# Side-chain requirements of a minibinder for a Borreliaceae plasmid partition protein

A protein surface that mixes charged and nonpolar groups poses a double problem: a binder must cover the nonpolar patches without leaving nearby charges deprived of both water and a partner. The helical site studied here, on a plasmid partition protein from Borreliaceae, was of this kind, with lysines and glutamates lying among aliphatic residues and tyrosines.

Target sequence: MKSNKKIEIVKRVELNGNEIKKNRESRYLKLKEKLKILIKEESYNKIETARILKEINDNKYYVIDKYKSFDHFIKDYNMAKTTVYRYMKLAIGIDSGKINYELILKKGIYYAIQILENNGCISSPKNILNRSFNIKIKDEKSFDFYKSNTNFTSFLLKELYYNNQELLTNIKNKYNNFKNKK

Starting design, a minibinder of 63 residues: SSLLELMEKELNAAMKHHQREMQRYAEELARGGDKEVVEEKKREENERFRQAINRIFEKYRNQ

Co-folded model of the target and the binder:
């Protein structure tokens, strides 16, 4: 009699522990599924916001409320300028076919923005050819040499990268040794 | 099927329908259709698509 009560009590404690664990896992799975649904909806809402902003800007509808510029319109709506223009890139990308709703809803808004900011430079020959970055050349003689013919400078950098890797590597090693001398 | 899978199936169907409609309007314009008429059809389809997607999200949001 007493040993049967101990066995029954142990079984009840074990069953209750298993039920608590299953309830926690079930709640977690439900929350995880709902979270994924809400994230997709938020991504879609951001796309629609981007399309609305693009239409207002393209047609200058903000003039109807006497805003002097699109930037004044977005400022009055408390929207960050950089965020608005990044979102409008999504609308442009959808219209041009570079991205679509399926990609954005599957991978998220930031993934799609990253593709547009990188692929816009890579997927367009004009964008690749017109890419620029700033470097400071403090030496006056070498500055004058490179500045006097920017087309040649651009060709030189491309030529070293594709057709003279040995020289490029040697120069890189010299730079690393110079940097490490101190 | 999970709720997410069911929702994705409905979303994909709505997106496929939208793509077919937008292609139909692009072909209409290419065949010499009136630009202003085609643009209005595109605006109407975009609004229909927006409402369809919002209904799908509303259906699954509160499950």
């Amino acid at each position: 009699m007493k040993s049967n009560k101990k066995i029954e009590i142990v079984k009840r404690v074990e069953l209750n522990g298993n039920e608590i664990k299953k309830n926690r896992e079930s709640r977690y799975l439900k929350l995880k599924e709902k979270l994924k649904i809400l994230i997709k909806e938020e991504s879609y809402n951001k796309i629609e916001t981007a399309r609305i902003l693009k239409e207002i800007n393209d047609n200058k509808y903000y003039v109807i409320d006497k805003y002097k510029s699109f930037d004044h319109f977005i400022k009055d709506y408390n929207m960050a300028k950089t965020t608005v223009y990044r979102y409008m890139k999504l609308a442009i990308g959808i219209d041009s076919g570079k991205i679509n709703y399926e990609l954005i809803l599957k991978k998220g808004i930031y993934y799609a923005i990253q593709i547009l900011e990188n692929n816009g430079c890579i997927s367009s020959p004009k964008n690749i050819l017109n890419r620029s970055f700033n470097i400071k050349i403090k030496d006056e003689k070498s500055f004058d040499f490179y500045k006097s013919n920017t087309n040649f400078t651009s060709f030189l950098l491309k030529e070293l990268y594709y057709n003279n890797q040995e020289l490029l590597t040697n120069i890189k090693n010299k730079y690393n040794n110079f940097k490490n001398k101190k | 099927s999970s709720l997410l899978e069911l929702m994705e199936k409905e979303l994909n169907a709505a997106m496929k329908h939208h793509q077919r409609e937008m292609q139909r309007y692009a072909e209409e314009l290419a065949r010499g259709g009136d630009k202003e008429v085609v643009e209005e059809k595109k605006r109407e389809e975009n609004e229909r698509f927006r409402q369809a997607i919002n209904r799908i999200f509303e259906k699954y949001r509160n499950q």

All structures and outcomes were computed, with prediction rather than experiment deciding each comparison. Every trial added mutations to the best design so far, termed the parent. Binder positions 4 to 27 lay in the first helix and positions 46 to 61 in the second.

(1) Leucine 3 was mutated to arginine, asparagine 54 to tyrosine and arginine 61 to histidine. Leu3, in the first helix, had contacted target Glu33, Asn54 had grazed target Tyr44 and Asn45, and Arg61 had lain against target Leu38 while pairing with Glu41. The variant greatly underperformed in silico and was discarded. It could not be placed reliably on the target, so loss of the salt bridge remained only one possible cause.

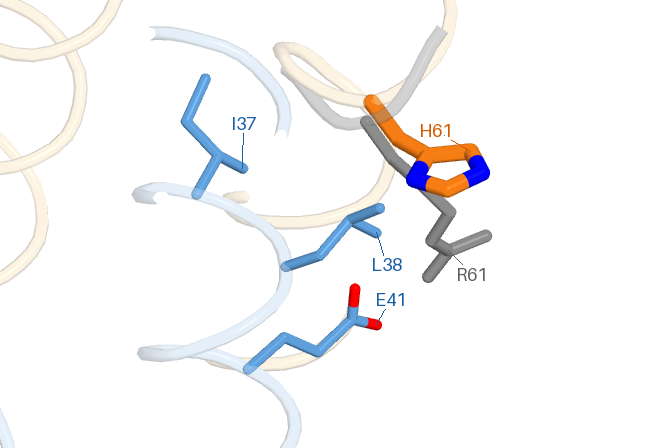
Arginine 61 to histidine, laid onto the parent's pose near target Ile37, Leu38 and Glu41, with the old side chain gray, the new one orange and target residues blue. Each close-up shows one of several predicted models, with close polar atoms joined by dashes; only those that persist from model to model count as bonds in the text.

(2) Methionine 7, which rested on target Ile37, was changed to tyrosine, and the peripheral asparagine 54 to tryptophan. This pair was computed to be unfavorable and was dropped. No dependable complex emerged to show whether either bulky ring had crowded the interface.

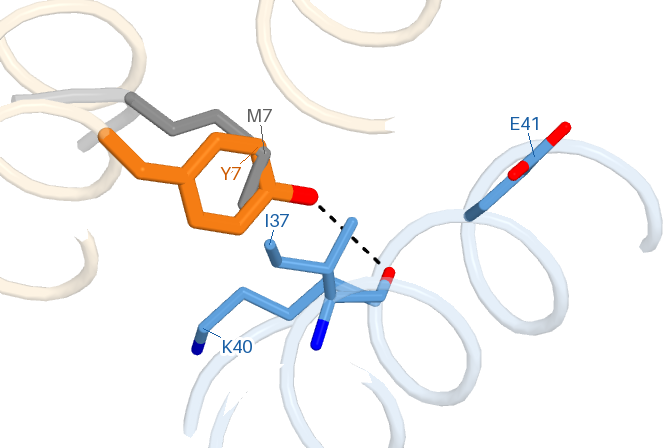
Methionine 7 to tyrosine, beside target Ile37, Lys40 and Glu41.

(3) Leucine 4 and asparagine 46 were both mutated to tyrosine. Leu4 had touched target Lys36 and Lys40 and made a backbone hydrogen bond to Glu33, whereas Asn46 scarcely reached target Arg51. The variant outperformed the parent in silico and replaced it. Tyr4 kept the leucine's contacts, reached target Ile37 and hydrogen-bonded to Lys40, while Tyr46 lay against target Arg51 and hydrogen-bonded to Glu48. Binder Leu11 also met target Lys40, although binder Leu3 lost its contacts. Tyrosine plausibly suited both sites because its ring can cover the carbon stems of charged residues while its hydroxyl engages polar groups.

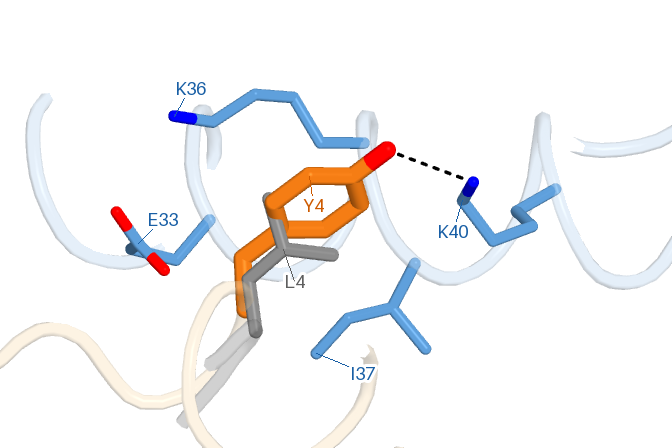
Leucine 4 to tyrosine, among target Glu33, Lys36, Ile37 and Lys40.

(4) Tyrosine 60, which brushed target Ile37, was changed to leucine, and arginine 61, the partner of target Leu38 and Glu41, to asparagine. Computed to be strongly unfavorable, the mutations were not kept. The binding geometry was uncertain, but a short, neutral asparagine could not have preserved the salt bridge, which may have contributed.

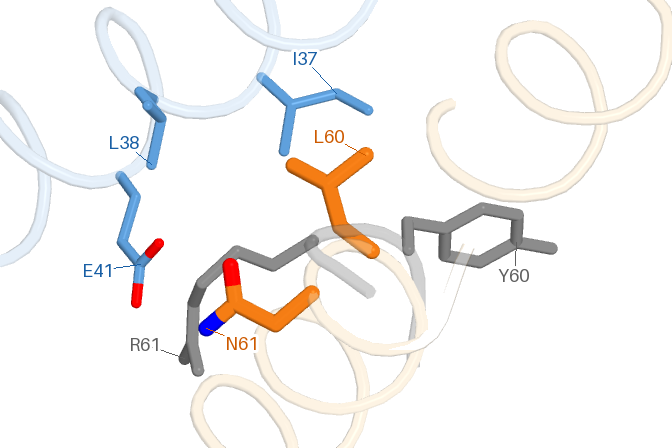
Arginine 61 to asparagine and tyrosine 60 to leucine, laid onto the parent's pose near target Ile37, Leu38 and Glu41.

(5) Methionine 15 was mutated to leucine and phenylalanine 49 to glutamine. Both had contacted target Tyr101, and the methionine also reached target Glu102 and Leu105. The combination was computed to be favorable and became the parent. Leu15 retained only Tyr101, and Gln49 switched to target Tyr44, lying against it and forming a hydrogen bond. Meanwhile binder Tyr46 met target Tyr101, and binder Lys16 paired with target Glu102. The new polar interactions may have outweighed the lost packing, although neither mutation was tested alone.

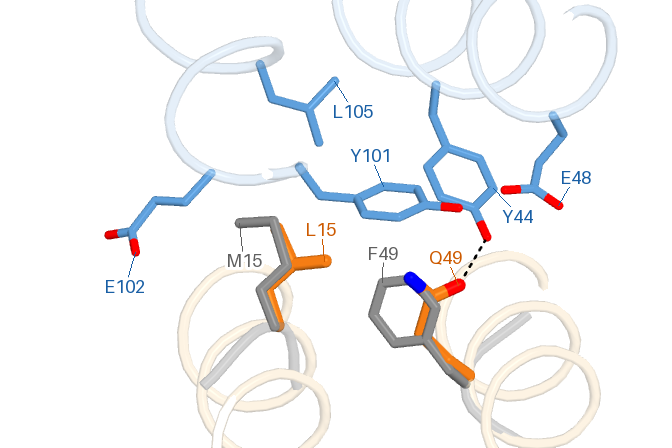
Methionine 15 to leucine and phenylalanine 49 to glutamine, with target Tyr44, Tyr101, Glu102 and Leu105.

(6) Tyrosine 4 was changed to aspartate and glutamine 49 to isoleucine. The former had spanned target Glu33, Lys36, Ile37 and Lys40, and the latter had bonded to target Tyr44. In silico the variant underperformed by a wide margin, and the parent stood. No trustworthy pose was obtained, though aspartate's lack of a ring and isoleucine's lack of a polar group were both plausible causes.

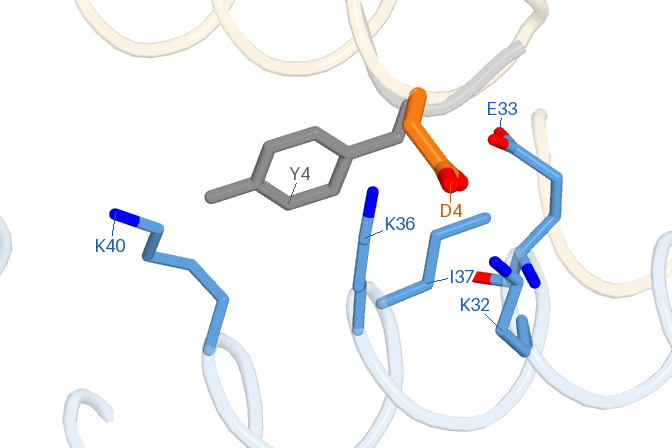
Tyrosine 4 to aspartate, laid onto the parent's pose near target Glu33, Lys36, Ile37 and Lys40.

(7) Glutamine 19 was mutated to threonine and tyrosine 60 to leucine. Each had made only glancing contact, Gln19 with target Asn100 and Glu102, and Tyr60 with target Ile37. The pair was computed to be highly unfavorable and was set aside. The variant had no reliable placement, and such marginal contacts did not explain so large an effect.

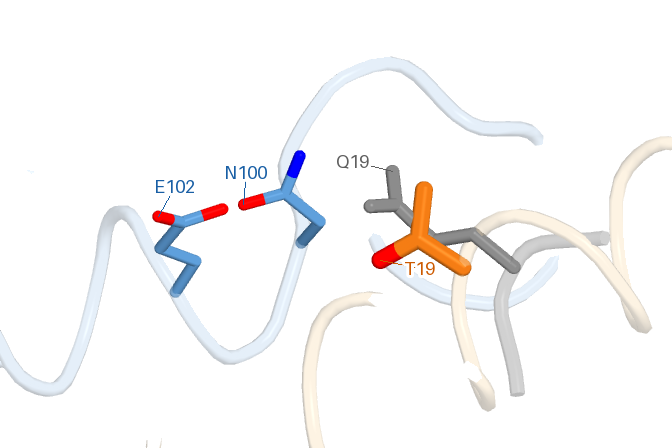
Glutamine 19 to threonine, beside target Asn100 and Glu102.

(8) Methionine 7, by now lying on target Ile37 and Lys40, was changed to lysine, and arginine 50, which skimmed target Tyr44 and Glu48, to phenylalanine. The variant underperformed severely in silico and was rejected. Phe50 settled against both of those target residues, and binder His18 and Gln19 gained contacts with target Tyr101 and Asn100, respectively. However, Lys7 found no stable partner, and binder Tyr4 lost its hydrogen bonds and its packing against target Lys40. A positive charge close to Lys40 may have disturbed this patch more than the additions could repay.

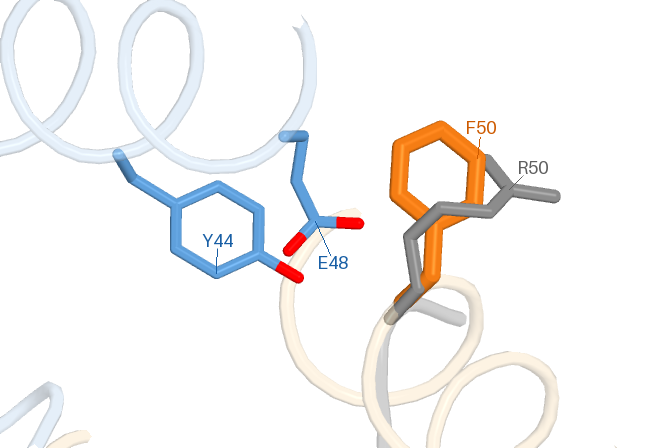
Arginine 50 to phenylalanine, beside target Tyr44 and Glu48.

(9) Methionine 7 was mutated to glutamate and glutamine 19 to threonine, altering the contact with target Ile37 and Lys40 and the light one with target Asn100 and Glu102. The result was computed to be unfavorable, leaving the parent in place. Glu7 touched only Ile37, Thr19 made no lasting contact, and binder Tyr4 came away from target Ile37 and Lys40. Since either charge at position 7 accompanied losses at Tyr4, the site probably preferred a nonpolar chain.

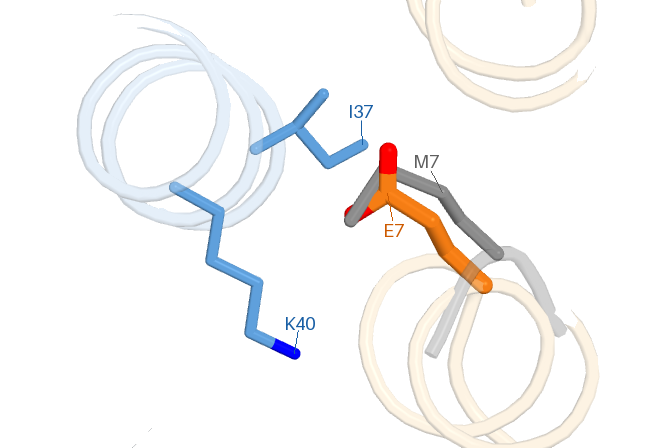
Methionine 7 to glutamate, beside target Ile37 and Lys40.

(10) Glutamine 19, at the fringe of target Asn100 and Glu102, was changed to arginine, and glutamate 27, which had no regular target contact, to alanine. This design outperformed the parent in silico and was carried forward. Arg19 took over the salt bridge to target Glu102 from binder Lys16, and binder Leu15 gained contact with the same glutamate. The long cationic side chain offered the likelier explanation, though a contribution from Ala27 was not excluded.

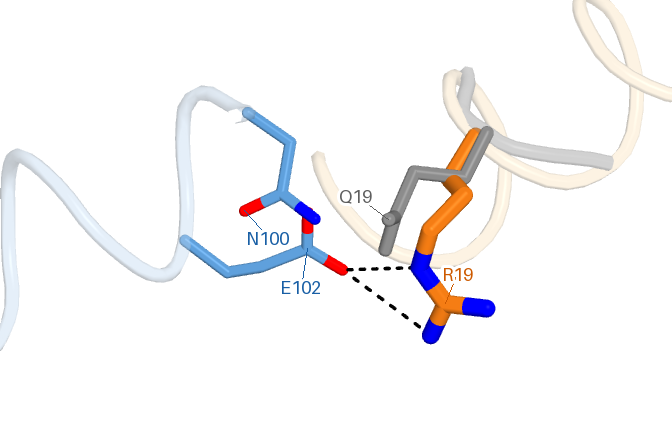
Glutamine 19 to arginine, beside target Asn100 and Glu102.

(11) Serine 2, a loop residue hydrogen-bonded to target Glu33, was mutated to threonine, and asparagine 54, at the edge of target Tyr44 and Asn45, to leucine. The changes were computed to be very unfavorable and were abandoned. No credible complex was available to explain this. However, all the larger, less polar replacements of Asn54 had appeared in losing variants, suggesting a preference for a small polar residue.

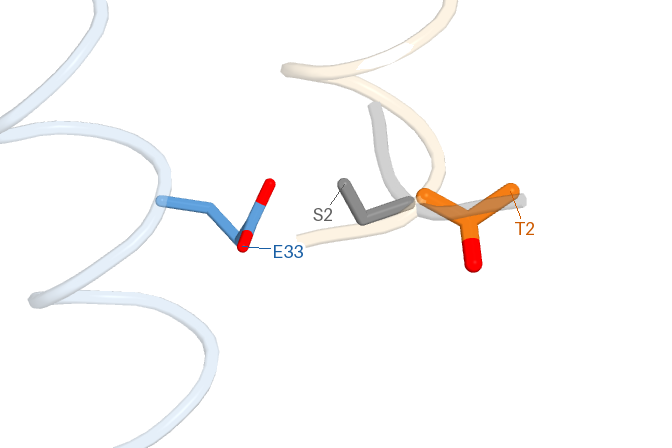
Serine 2 to threonine, laid onto the parent's pose near target Glu33.

(12) Glutamine 49 was returned to phenylalanine, and isoleucine 53 was changed to tyrosine. Both had rested on target Tyr44, the glutamine also forming a hydrogen bond. The variant underperformed heavily in silico and was not retained. Phe49 contacted target Tyr101 instead, binder Tyr46 lost its contact there, and Tyr53 touched target Tyr44 and Leu105. The missing hydrogen bond and competition among bulky rings could each have been responsible.

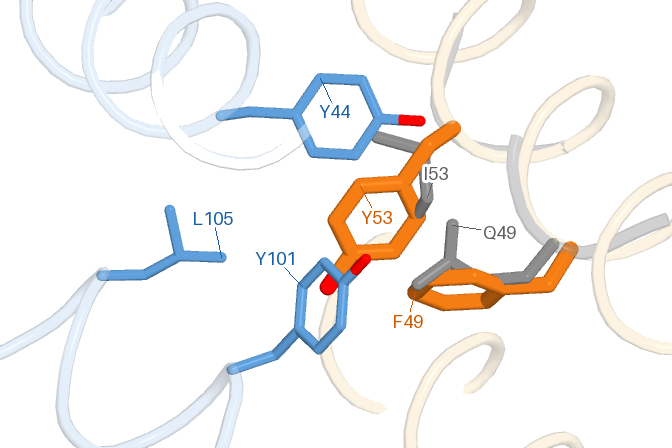
Glutamine 49 to phenylalanine and isoleucine 53 to tyrosine, with target Tyr44, Tyr101 and Leu105.

(13) Serine 2 was mutated to threonine, isoleucine 53 to methionine and glutamate 58 to alanine. Ser2 had bonded to target Glu33 and Ile53 had lain on target Tyr44, while Glu58 lacked a consistent target partner. Together the mutations were computed to be favorable, and all were adopted. Thr2 only grazed Glu33, Met53 remained on Tyr44, and Ala58 stayed unengaged, so the contacts did not account for the gain. A better fit of the flexible methionine, or helix stabilization by alanine, was conceivable. The presence of Thr2 here also pointed to Leu54 as the likelier liability in trial 11.

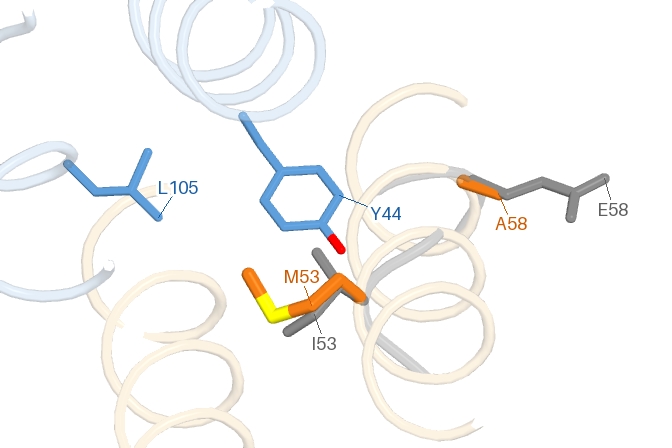
Isoleucine 53 to methionine and glutamate 58 to alanine, with target Tyr44 and Leu105.

(14) Arginine 19, paired with target Glu102, was changed to alanine, and tyrosine 60, in slight contact with target Ile37, to isoleucine. The variant greatly underperformed the parent in silico and was discarded. Ile60 lay against Ile37, and binder Lys42 and Tyr46 reached target Asp95 and Ile94, respectively. Yet the Glu102 salt bridge disappeared, and binder Tyr4 lost its hydrogen bonds and its hold on target Lys40. These losses probably outweighed the added contacts.

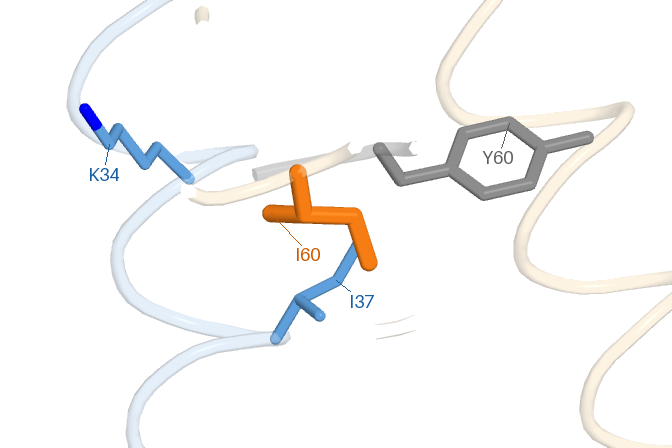
Tyrosine 60 to isoleucine, beside target Lys34 and Ile37.

(15) Tyrosine 4, which engaged target Glu33, Lys36, Ile37 and Lys40, was mutated to asparagine, and leucine 15, which covered target Tyr101 and Glu102, to lysine. The pair was computed to be strongly unfavorable, and the parent was kept. The arrangement of the complex was uncertain, but removing nonpolar surface from two separate patches was a reasonable explanation.

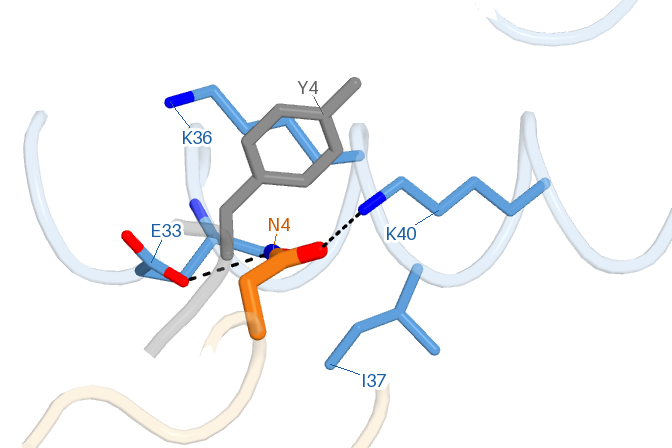
Tyrosine 4 to asparagine, among target Glu33, Lys36, Ile37 and Lys40.

The best design was that of trial 13, which also carried the mutations of trials 3, 5 and 10 and far outperformed the starting design in silico. Its interface was predicted with confidence.

Final sequence: STLYELMEKELNAALKHHRREMQRYAAELARGGDKEVVEEKKREEYERQRQAMNRIFAKYRNQ

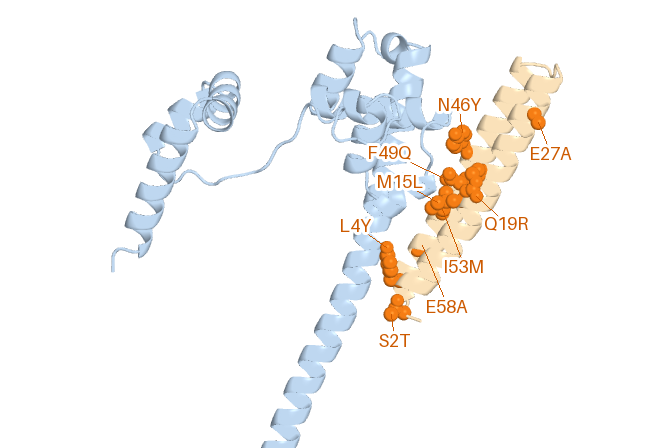
The whole final complex, with the target pale blue, the binder pale orange and side chains that differ from the start as orange spheres.

On the binder's first helix, the predictions favored tyrosine at position 4 and a flexible nonpolar residue at 7, together covering target Ile37 and Lys40, with binder Glu8 and Leu11 also engaging that lysine. Further along, they favored leucine at 15 against target Tyr101 and arginine at 19 opposite target Glu102. On the second helix, they favored tyrosine at 46 against target Arg51 and Tyr101, with a hydrogen-bonding glutamine at 49 and methionine at 53 around target Tyr44. Binder Phe57, never varied, covered target Lys40, Glu41 and Tyr44, and binder Arg61 supplied the countercharge for Glu41.

The predictions argued against short polar residues at binder position 4, charge or an aromatic ring at 7, purely nonpolar residues at 49, bulky hydrophobic residues at 54, and replacement of Tyr60 or Arg61. Because mutations were always made in combination, each of these preferences remained an inference. Overall, the favored designs combined packing with matched polar partners, and new contacts elsewhere never compensated when binder Tyr4 lost its grip on target Lys40.